Side-chain replacements in a minibinder against a DUF3168 protein

The target was a DUF3168 domain-containing protein from an unclassified Rathayibacter.

Target sequence: MMIREHYEAVAALLTADADLAGKVHASALVSPDGKLQRSTYVIVYPTPPDELNDERTAVKARVDSKATYHYEVRAVSVSALGCADLVDRLLTRLVGATPVVAGRKVSSLELDTVDRVLPDTNVSPPLYYCDVTFMFISRKDVS

Starting binder sequence: SELERIARALLAARFESFEEELRRIEEFAREVLRRSRDPEVRHRAEKLLRAVEEGKKGKASRSKVRFRLHRLLQALAA

Co-folded model of the target and the binder:
Amino acid sequence: MMIREHYEAVAALLTADADLAGKVHASALVSPDGKLQRSTYVIVYPTPPDELNDERTAVKARVDSKATYHYEVRAVSVSALGCADLVDRLLTRLVGATPVVAGRKVSSLELDTVDRVLPDTNVSPPLYYCDVTFMFISRKDVS
Amino acid sequence: SELERIARALLAARFESFEEELRRIEEFAREVLRRSRDPEVRHRAEKLLRAVEEGKKGKASRSKVRFRLHRLLQALAA
Repeated sequence: MMIREHYEAVAALLTADADLAGKVHASALVSPDGKLQRSTYVIVYPTPPDELNDERTAVKARVDSKATYHYEVRAVSVSALGCADLVDRLLTRLVGATPVVAGRKVSSLELDTVDRVLPDTNVSPPLYYCDVTFMFISRKDVS
Repeated sequence: SELERIARALLAARFESFEEELRRIEEFAREVLRRSRDPEVRHRAEKLLRAVEEGKKGKASRSKVRFRLHRLLQALAA
């Protein structure tokens, strides 16, 4: 399973970028007044994997605890163009990168979707966001 | 909430087929859209419905559909 370790590996790909260090969070930021924080930042949502169990496979041990990970990453900015710039940076850092997880053989991240930049309808003036989804496969490293 | 509880139950449930899983998840996502006024929750439910439709066409894996359900659950729990 190792949800935390995979999350940290993905987040590390972003925090290695000096412009993103300190801006990567697991949830939306809320200011002390209870309102969404108006700043430029990135959310990486921690989500458990889907483990593949093929019942036609002869032995469970041979499957090597294969798991498919999906990650949604949300770019947040005070402007639509600022959000788009942040998405460009996320794509540069994540597409084709390989998360490093101890004891796992992990594929490179594949881009799944890039949504439109949208205004948050609960906020005035608007806070902009864009969701980007990636996937990769993690297997137990039997070496 | 009741919706949060249902989402957790759907994620924990075993289904006899992917088709049945999609039917149950679709029903739930439509119920969420009927009952919730939270724009983020509604956004997540809409993305889940799109993934269900892709799944019916063989264009979305079970793991992608379940991922979208997890994201909806996280929004419901916030």

Every structure and every judgment of binding here came from computation rather than experiment.

The first candidate changed binder arginine 14 to asparagine, in a loop position that had no lasting contact with the target. The predicted verdict on binding was no change. Asn14 found no partner either, which probably explained the result. The starting design remained the template, meaning the best design so far, on which each new candidate was built and against which it was judged.

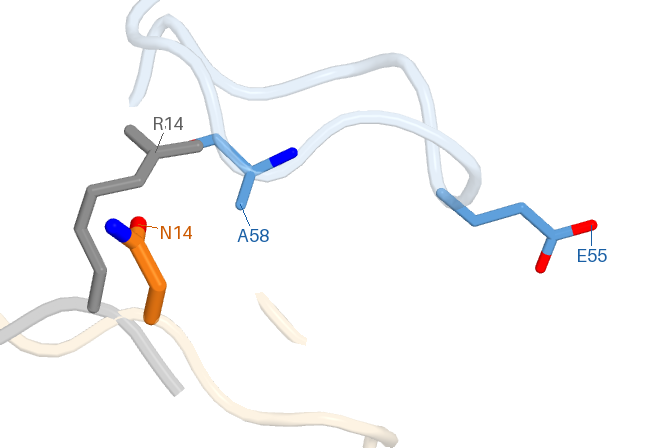
Binder arginine 14 (old side chain, gray) to asparagine (new side chain, orange), with target Glu55 and Ala58 (blue). In every panel, a dashed line is a polar contact in that particular model; a bond that most other predictions lack is treated as absent in the text.

The next replacement was proline 39 to glutamine in binder helix 3, where the proline rested against target Asn122. This variant was predicted to bind more strongly. Gln39 formed hydrogen bonds with Asp120 and Thr121 in the same target loop. Its amide can both donate and accept such bonds, which likely suited this polar loop better than a proline ring did. Gln39 was carried forward.

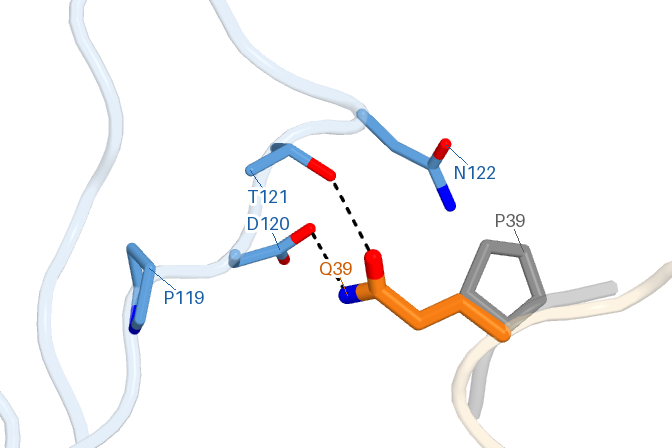
Binder proline 39 to glutamine, with target Asp120, Thr121 and Asn122.

Also in helix 3, histidine 43 was changed to lysine. The histidine had been hydrogen bonded to Asp131 on a target strand. With lysine in place, predicted binding fell. Lys43 formed salt bridges with target Asp115 and Asp131 and touched Tyr129, but it lay near the positive target Arg74, and binder Lys47 lost its own bridge to Asp131. Repulsion and competition between the lysines may have outweighed the new pairings. The template kept its histidine.

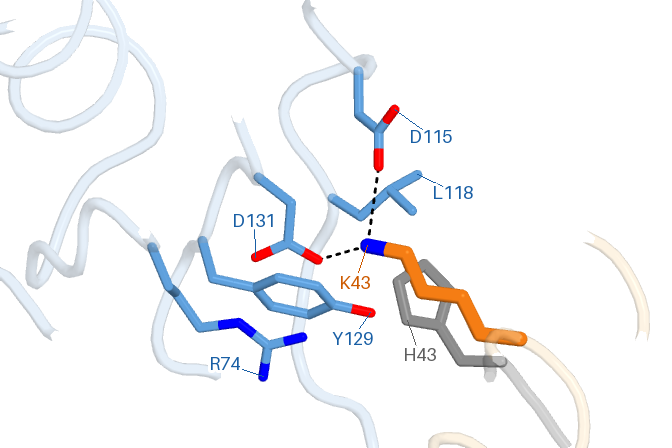
Binder histidine 43 to lysine, with target Arg74, Asp115, Tyr129 and Asp131.

Another candidate changed the same partner of target Asp131, binder histidine 43, to tyrosine. This variant showed improved binding in the prediction. Tyr43 kept a hydrogen bond to Asp131 while lying against that residue and target Leu118 and Tyr129. The larger, uncharged ring plausibly covered more surface without repelling target Arg74. Tyr43 joined the template.

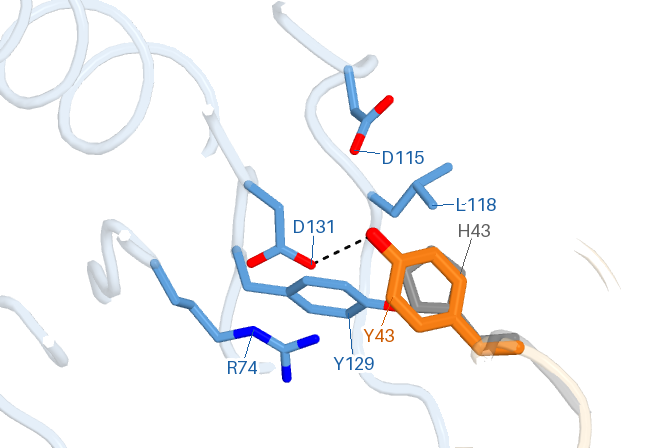
Binder histidine 43 to tyrosine, with target Leu118, Tyr129 and Asp131.

Next came arginine 44 to glutamine in helix 3. The arginine formed salt bridges with target Glu72 and Asp131 and sat close to target Arg74. The binder with glutamine was expected to bind more avidly than the template. Gln44 hydrogen bonded to Glu72, suggesting that a neutral amide could satisfy this acid while easing the crowding of positive charge. Elsewhere, binder Tyr43 lost its contacts with Asp131, and binder His70 left target Thr47. Binder Arg71 settled against Thr47 and Glu72, though also near Arg74. Gln44 was kept.

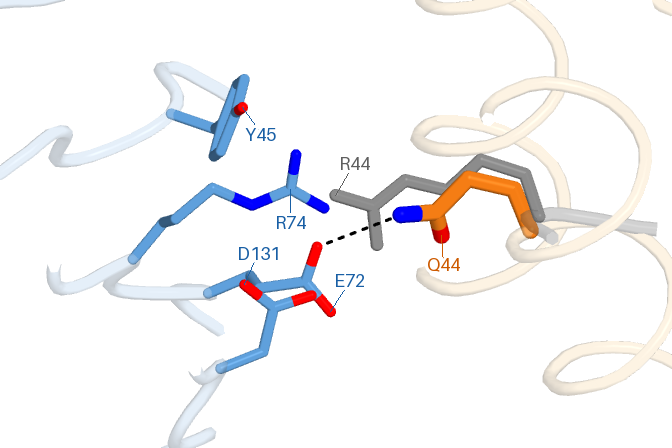
Binder arginine 44 to glutamine, with target Glu72, Arg74 and Asp131.

In binder helix 4, arginine 68 was changed to glutamine. The arginine made a salt bridge with target Glu72 and a hydrogen bond with Thr133. The computed verdict was that binding worsened greatly, and the candidate was dropped. It could not be placed reliably on the target, so there were no new contacts to interpret. Presumably the shorter, neutral side chain could not stand in for the reach and charge of arginine.

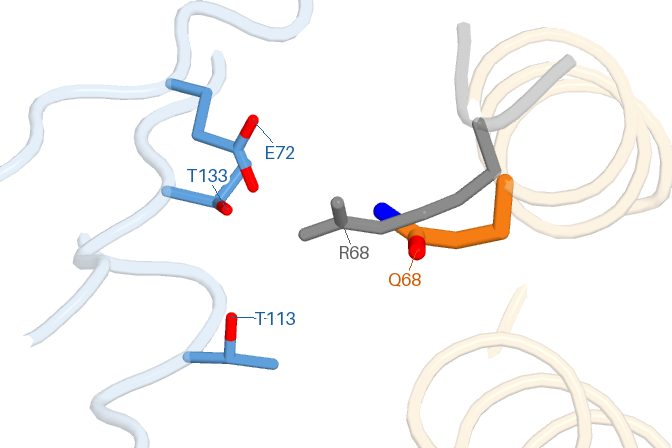
Binder arginine 68 to glutamine, with target Glu72, Thr113 and Thr133.

The following candidate changed binder histidine 70 to tyrosine, at a helix 4 position that leaned on target Pro48. It was predicted to bind about as strongly as the template. Tyr70 touched both Thr47 and Pro48 in that target loop, but binder Arg71 lost its contact with Thr47. The gain and loss may have cancelled, and the template stood.

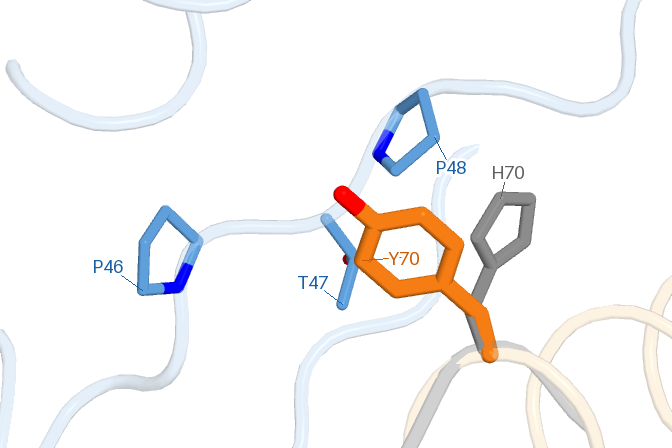
Binder histidine 70 to tyrosine, with target Pro46, Thr47 and Pro48.

Arginine 62, a helix 4 residue that only grazed target Asp50, was then changed to lysine. With lysine in place, modelled binding stayed level. Lys62 had the same marginal contact and the same charge, so the target probably met much the same surface. The replacement was not adopted.

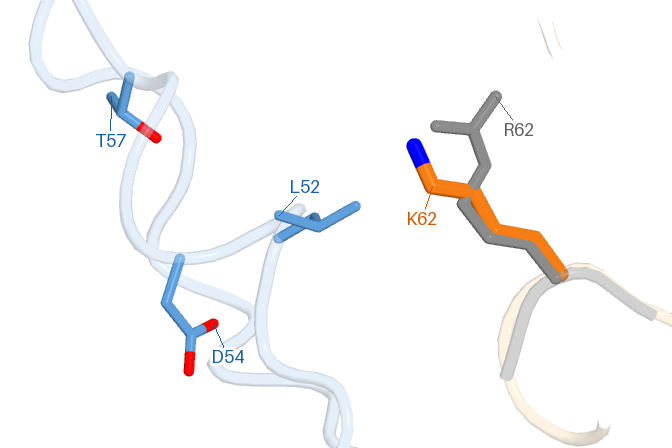
Binder arginine 62 to lysine, with target Leu52, Asp54 and Thr57.

Back in helix 3, tyrosine 43 was changed to aspartate. In the current template the tyrosine hydrogen bonded to target Asp115 and lay against Leu118 and Tyr129. The aspartate variant showed reduced binding in the prediction. Asp43 scarcely reached Tyr129, and binder Gln39 lost its hydrogen bond to target Asp120. A short acid likely gave up useful packing while bringing negative charge toward target Asp115 and Asp131. Tyr43 stayed.

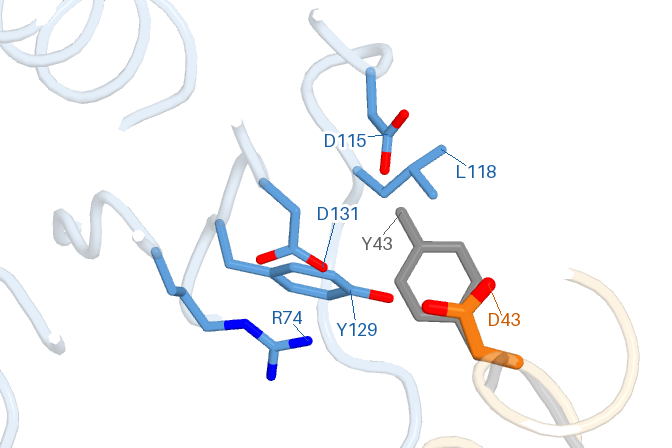
Binder tyrosine 43 to aspartate, with target Asp115, Leu118, Tyr129 and Asp131.

The next replacement was phenylalanine 67 to tyrosine in helix 4. The phenylalanine ring sat among target Thr47, His70, Tyr71, Glu72 and Thr133. The binder with tyrosine was expected to bind far less avidly than the template. Tyr67 retained packing only with target His70 and made a hydrogen bond to the backbone of Glu72. Binder Gln44 lost its bond to Glu72, and binder Ser63 exchanged target Thr68 and His70 for a bond to Asp50. The site apparently could not take the added hydroxyl without disturbing its neighbors, and the candidate was set aside.

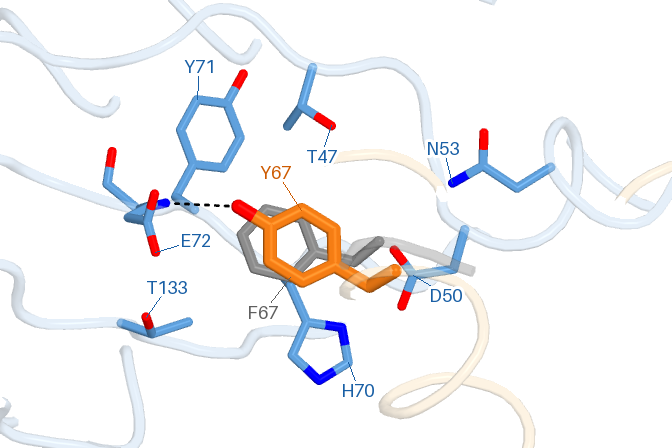
Binder phenylalanine 67 to tyrosine, with target Thr47, His70, Tyr71, Glu72 and Thr133.

Within that same cluster of target residues, binder phenylalanine 67 was changed to leucine. The predicted verdict was much weaker binding, and no dependable arrangement of the complex emerged. Leucine is nonpolar but smaller and lacks a flat ring. Together with the tyrosine result, this suggested that the site selected for the particular shape of phenylalanine, which the template retained.

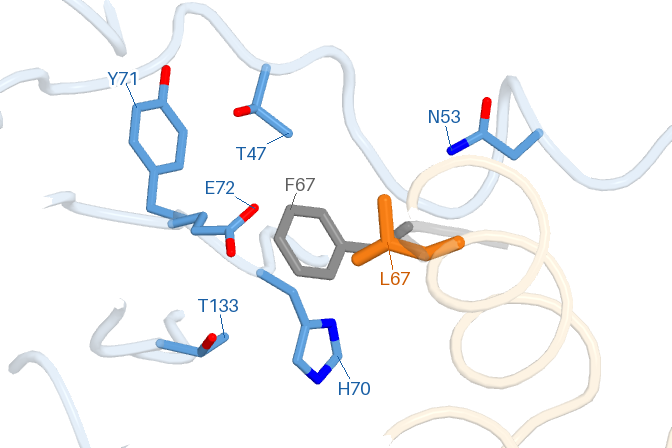
Binder phenylalanine 67 to leucine, with target Thr47, His70, Tyr71, Glu72 and Thr133.

In helix 2, arginine 35 was changed to glutamate, reversing the charge of a binder residue with no persistent target contact. This variant was predicted to bind about as strongly as the template. Glu35 also stayed clear of the target, probably too far away for its charge to matter. It was not carried forward.

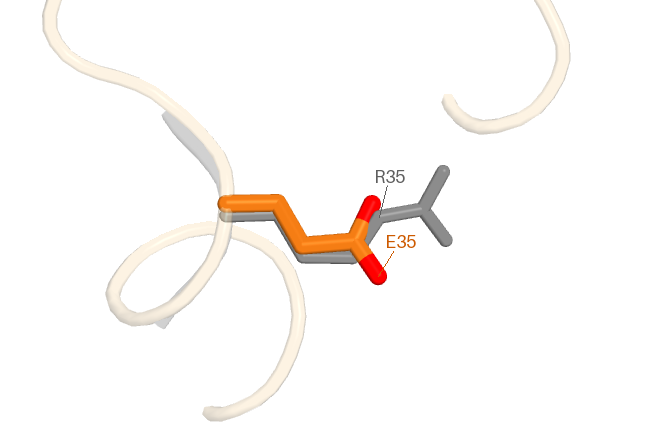
Binder arginine 35 to glutamate, with no target residue near enough to be drawn.

Serine 63 in helix 4 was then changed to tyrosine. The serine fitted against target Asp50 and Thr68 and hydrogen bonded to target His70. With tyrosine in place, computed binding fell. Tyr63 touched Asp50, Glu51 and Thr68 but lacked the bond to His70. Binder Arg66 traded its salt bridge with Asp50 for a hydrogen bond to the backbone of target Asn53, and binder Arg71 left target Thr47. The bulky ring seemed to displace polar contacts that serine allowed, and Ser63 was retained.

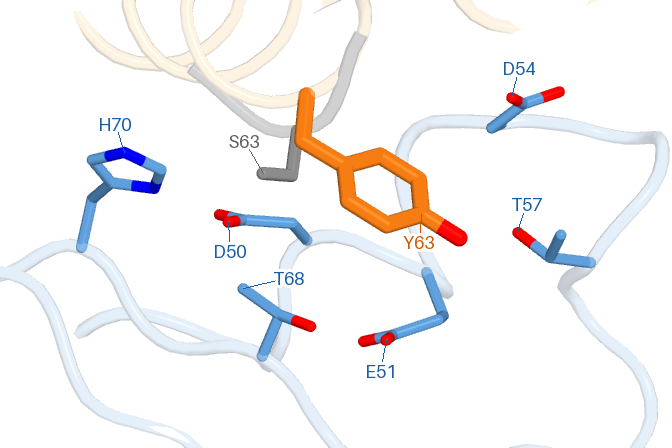
Binder serine 63 to tyrosine, with target Asp50, Glu51, Thr68 and His70.

Another candidate changed arginine 14 to lysine. In this template, the binder's loop arginine lay near the similarly charged target Arg56. The lysine variant showed essentially unchanged binding in the prediction. Lys14 made no stable target contact, so any repulsion it relieved was probably small. The template was left alone.

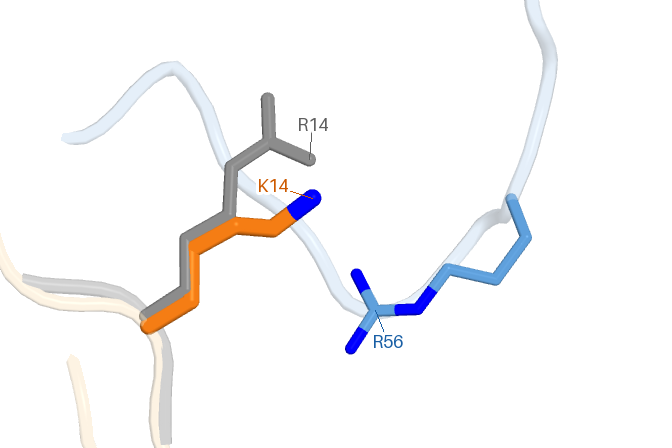
Binder arginine 14 to lysine, with target Arg56.

The adjacent loop residue, phenylalanine 15, was changed to glutamine. Its ring had only brushed target Arg56. The binder with glutamine was expected to bind about as avidly as the template. Gln15 did not engage the target, and although binder Arg14 gained a salt bridge with target Asp50, that contact brought no evident benefit. This loop appeared to contribute little, and Phe15 stayed.

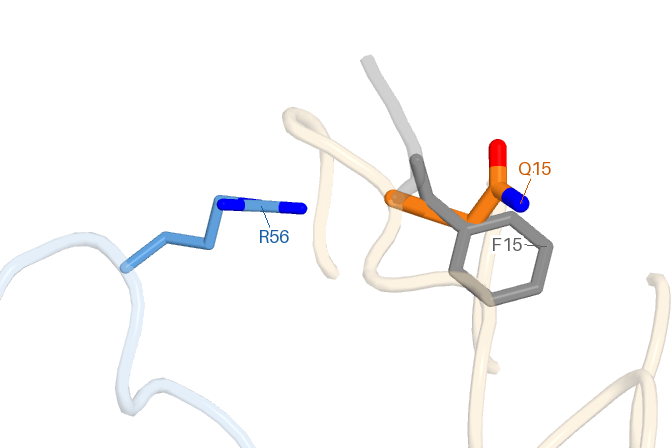
Binder phenylalanine 15 to glutamine, with target Arg56.

In helix 3, glutamine 44 was changed to leucine. The glutamine had been hydrogen bonded to target Glu72. The computed verdict was a large loss of binding, with no trustworthy placement of the binder. Both arginine and glutamine had offered Glu72 a polar partner, whereas leucine could not, and covering an acid without such a partner was likely costly. The template kept Gln44.

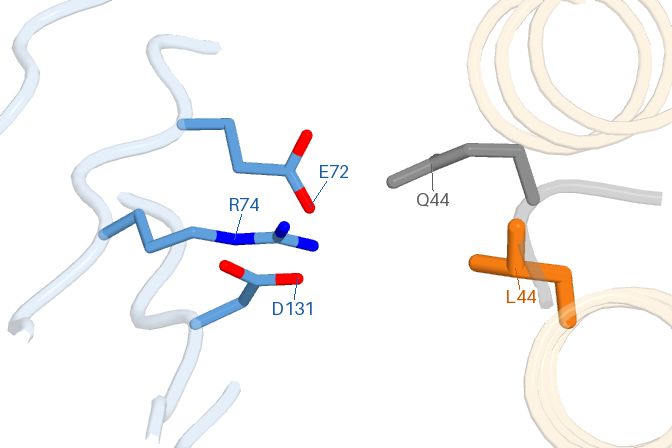
Binder glutamine 44 to leucine, with target Glu72, Arg74 and Asp131.

Binder tyrosine 43, in contact with target Asp115, Leu118 and Tyr129, was next changed back to histidine. This variant was predicted to bind about as strongly as the template. His43 lay against Tyr129 and hydrogen bonded to target Asp131, while binder Arg66 lost its bridge to target Asp50. Tyrosine had beaten histidine when binder position 44 was arginine, so its advantage may have depended on that neighbor. The template was unchanged.

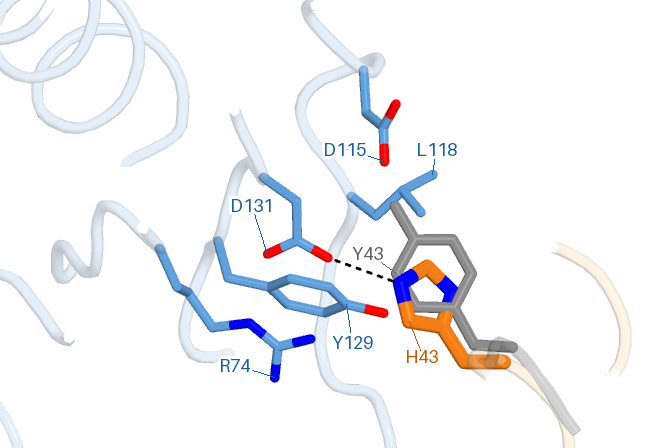
Binder tyrosine 43 to histidine, with target Asp115, Leu118, Tyr129 and Asp131.

Tyrosine 43, with those same target partners, was also changed to leucine. With leucine in place, predicted binding stayed level. Leu43 rested on target Tyr129, and binder Gln39 lost its hydrogen bond to target Thr121. In this setting, an uncharged side chain large enough to reach Tyr129 seemed sufficient, even without a hydrogen bond of its own. Tyr43 was retained.

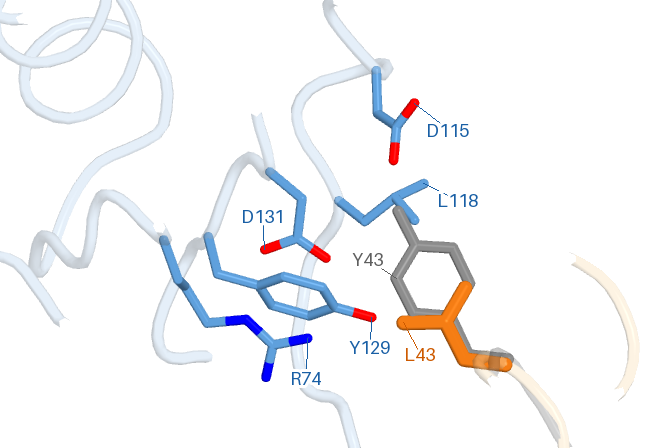
Binder tyrosine 43 to leucine, with target Asp115, Leu118 and Tyr129.

The best design overall combined proline 39 to glutamine, histidine 43 to tyrosine and arginine 44 to glutamine, all in helix 3. It was predicted to bind far better than the starting design, and its interface was modelled with confidence.

Final binder sequence: SELERIARALLAARFESFEEELRRIEEFAREVLRRSRDQEVRYQAEKLLRAVEEGKKGKASRSKVRFRLHRLLQALAA

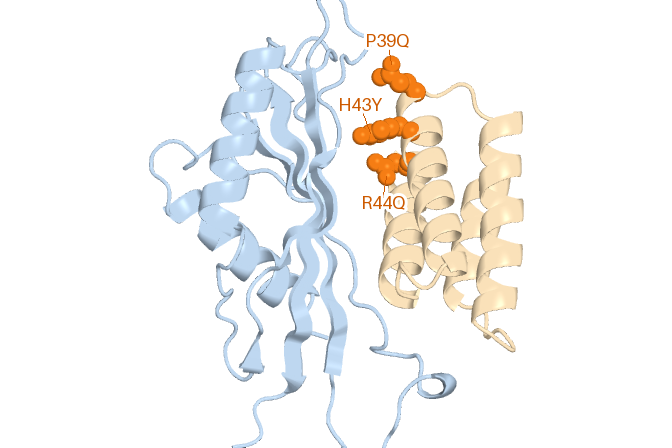
The whole final complex, with the target pale blue, the binder pale orange, and binder Gln39, Tyr43 and Gln44 as orange spheres.

Taken together, the predictions favored a binder that met the target's strands and nearby loops with helices 3 and 4. On helix 4, they favored phenylalanine at position 67, among target Thr47, His70, Tyr71, Glu72 and Thr133, and arginine at 68, paired with target Glu72. The small, polar serine suited position 63. Binder Glu40, Lys47, Lys64, Arg66 and Arg71 supplied further salt bridges, although their importance was never tested by replacement.

On helix 3, the predictions favored glutamine at 39 for the target's Asp120 and Thr121, a sizeable uncharged residue at 43 against target Tyr129, and a neutral hydrogen bond donor at 44 for target Glu72. The replacements tried at binder positions 14, 15, 35, 62 and 70 made little difference. The choices to avoid, as far as the predictions went, were a charge of either sign at 43, a nonpolar leucine at 44, a bulky ring at 63, tyrosine or leucine at 67, and loss of the long, positive side chain at 68.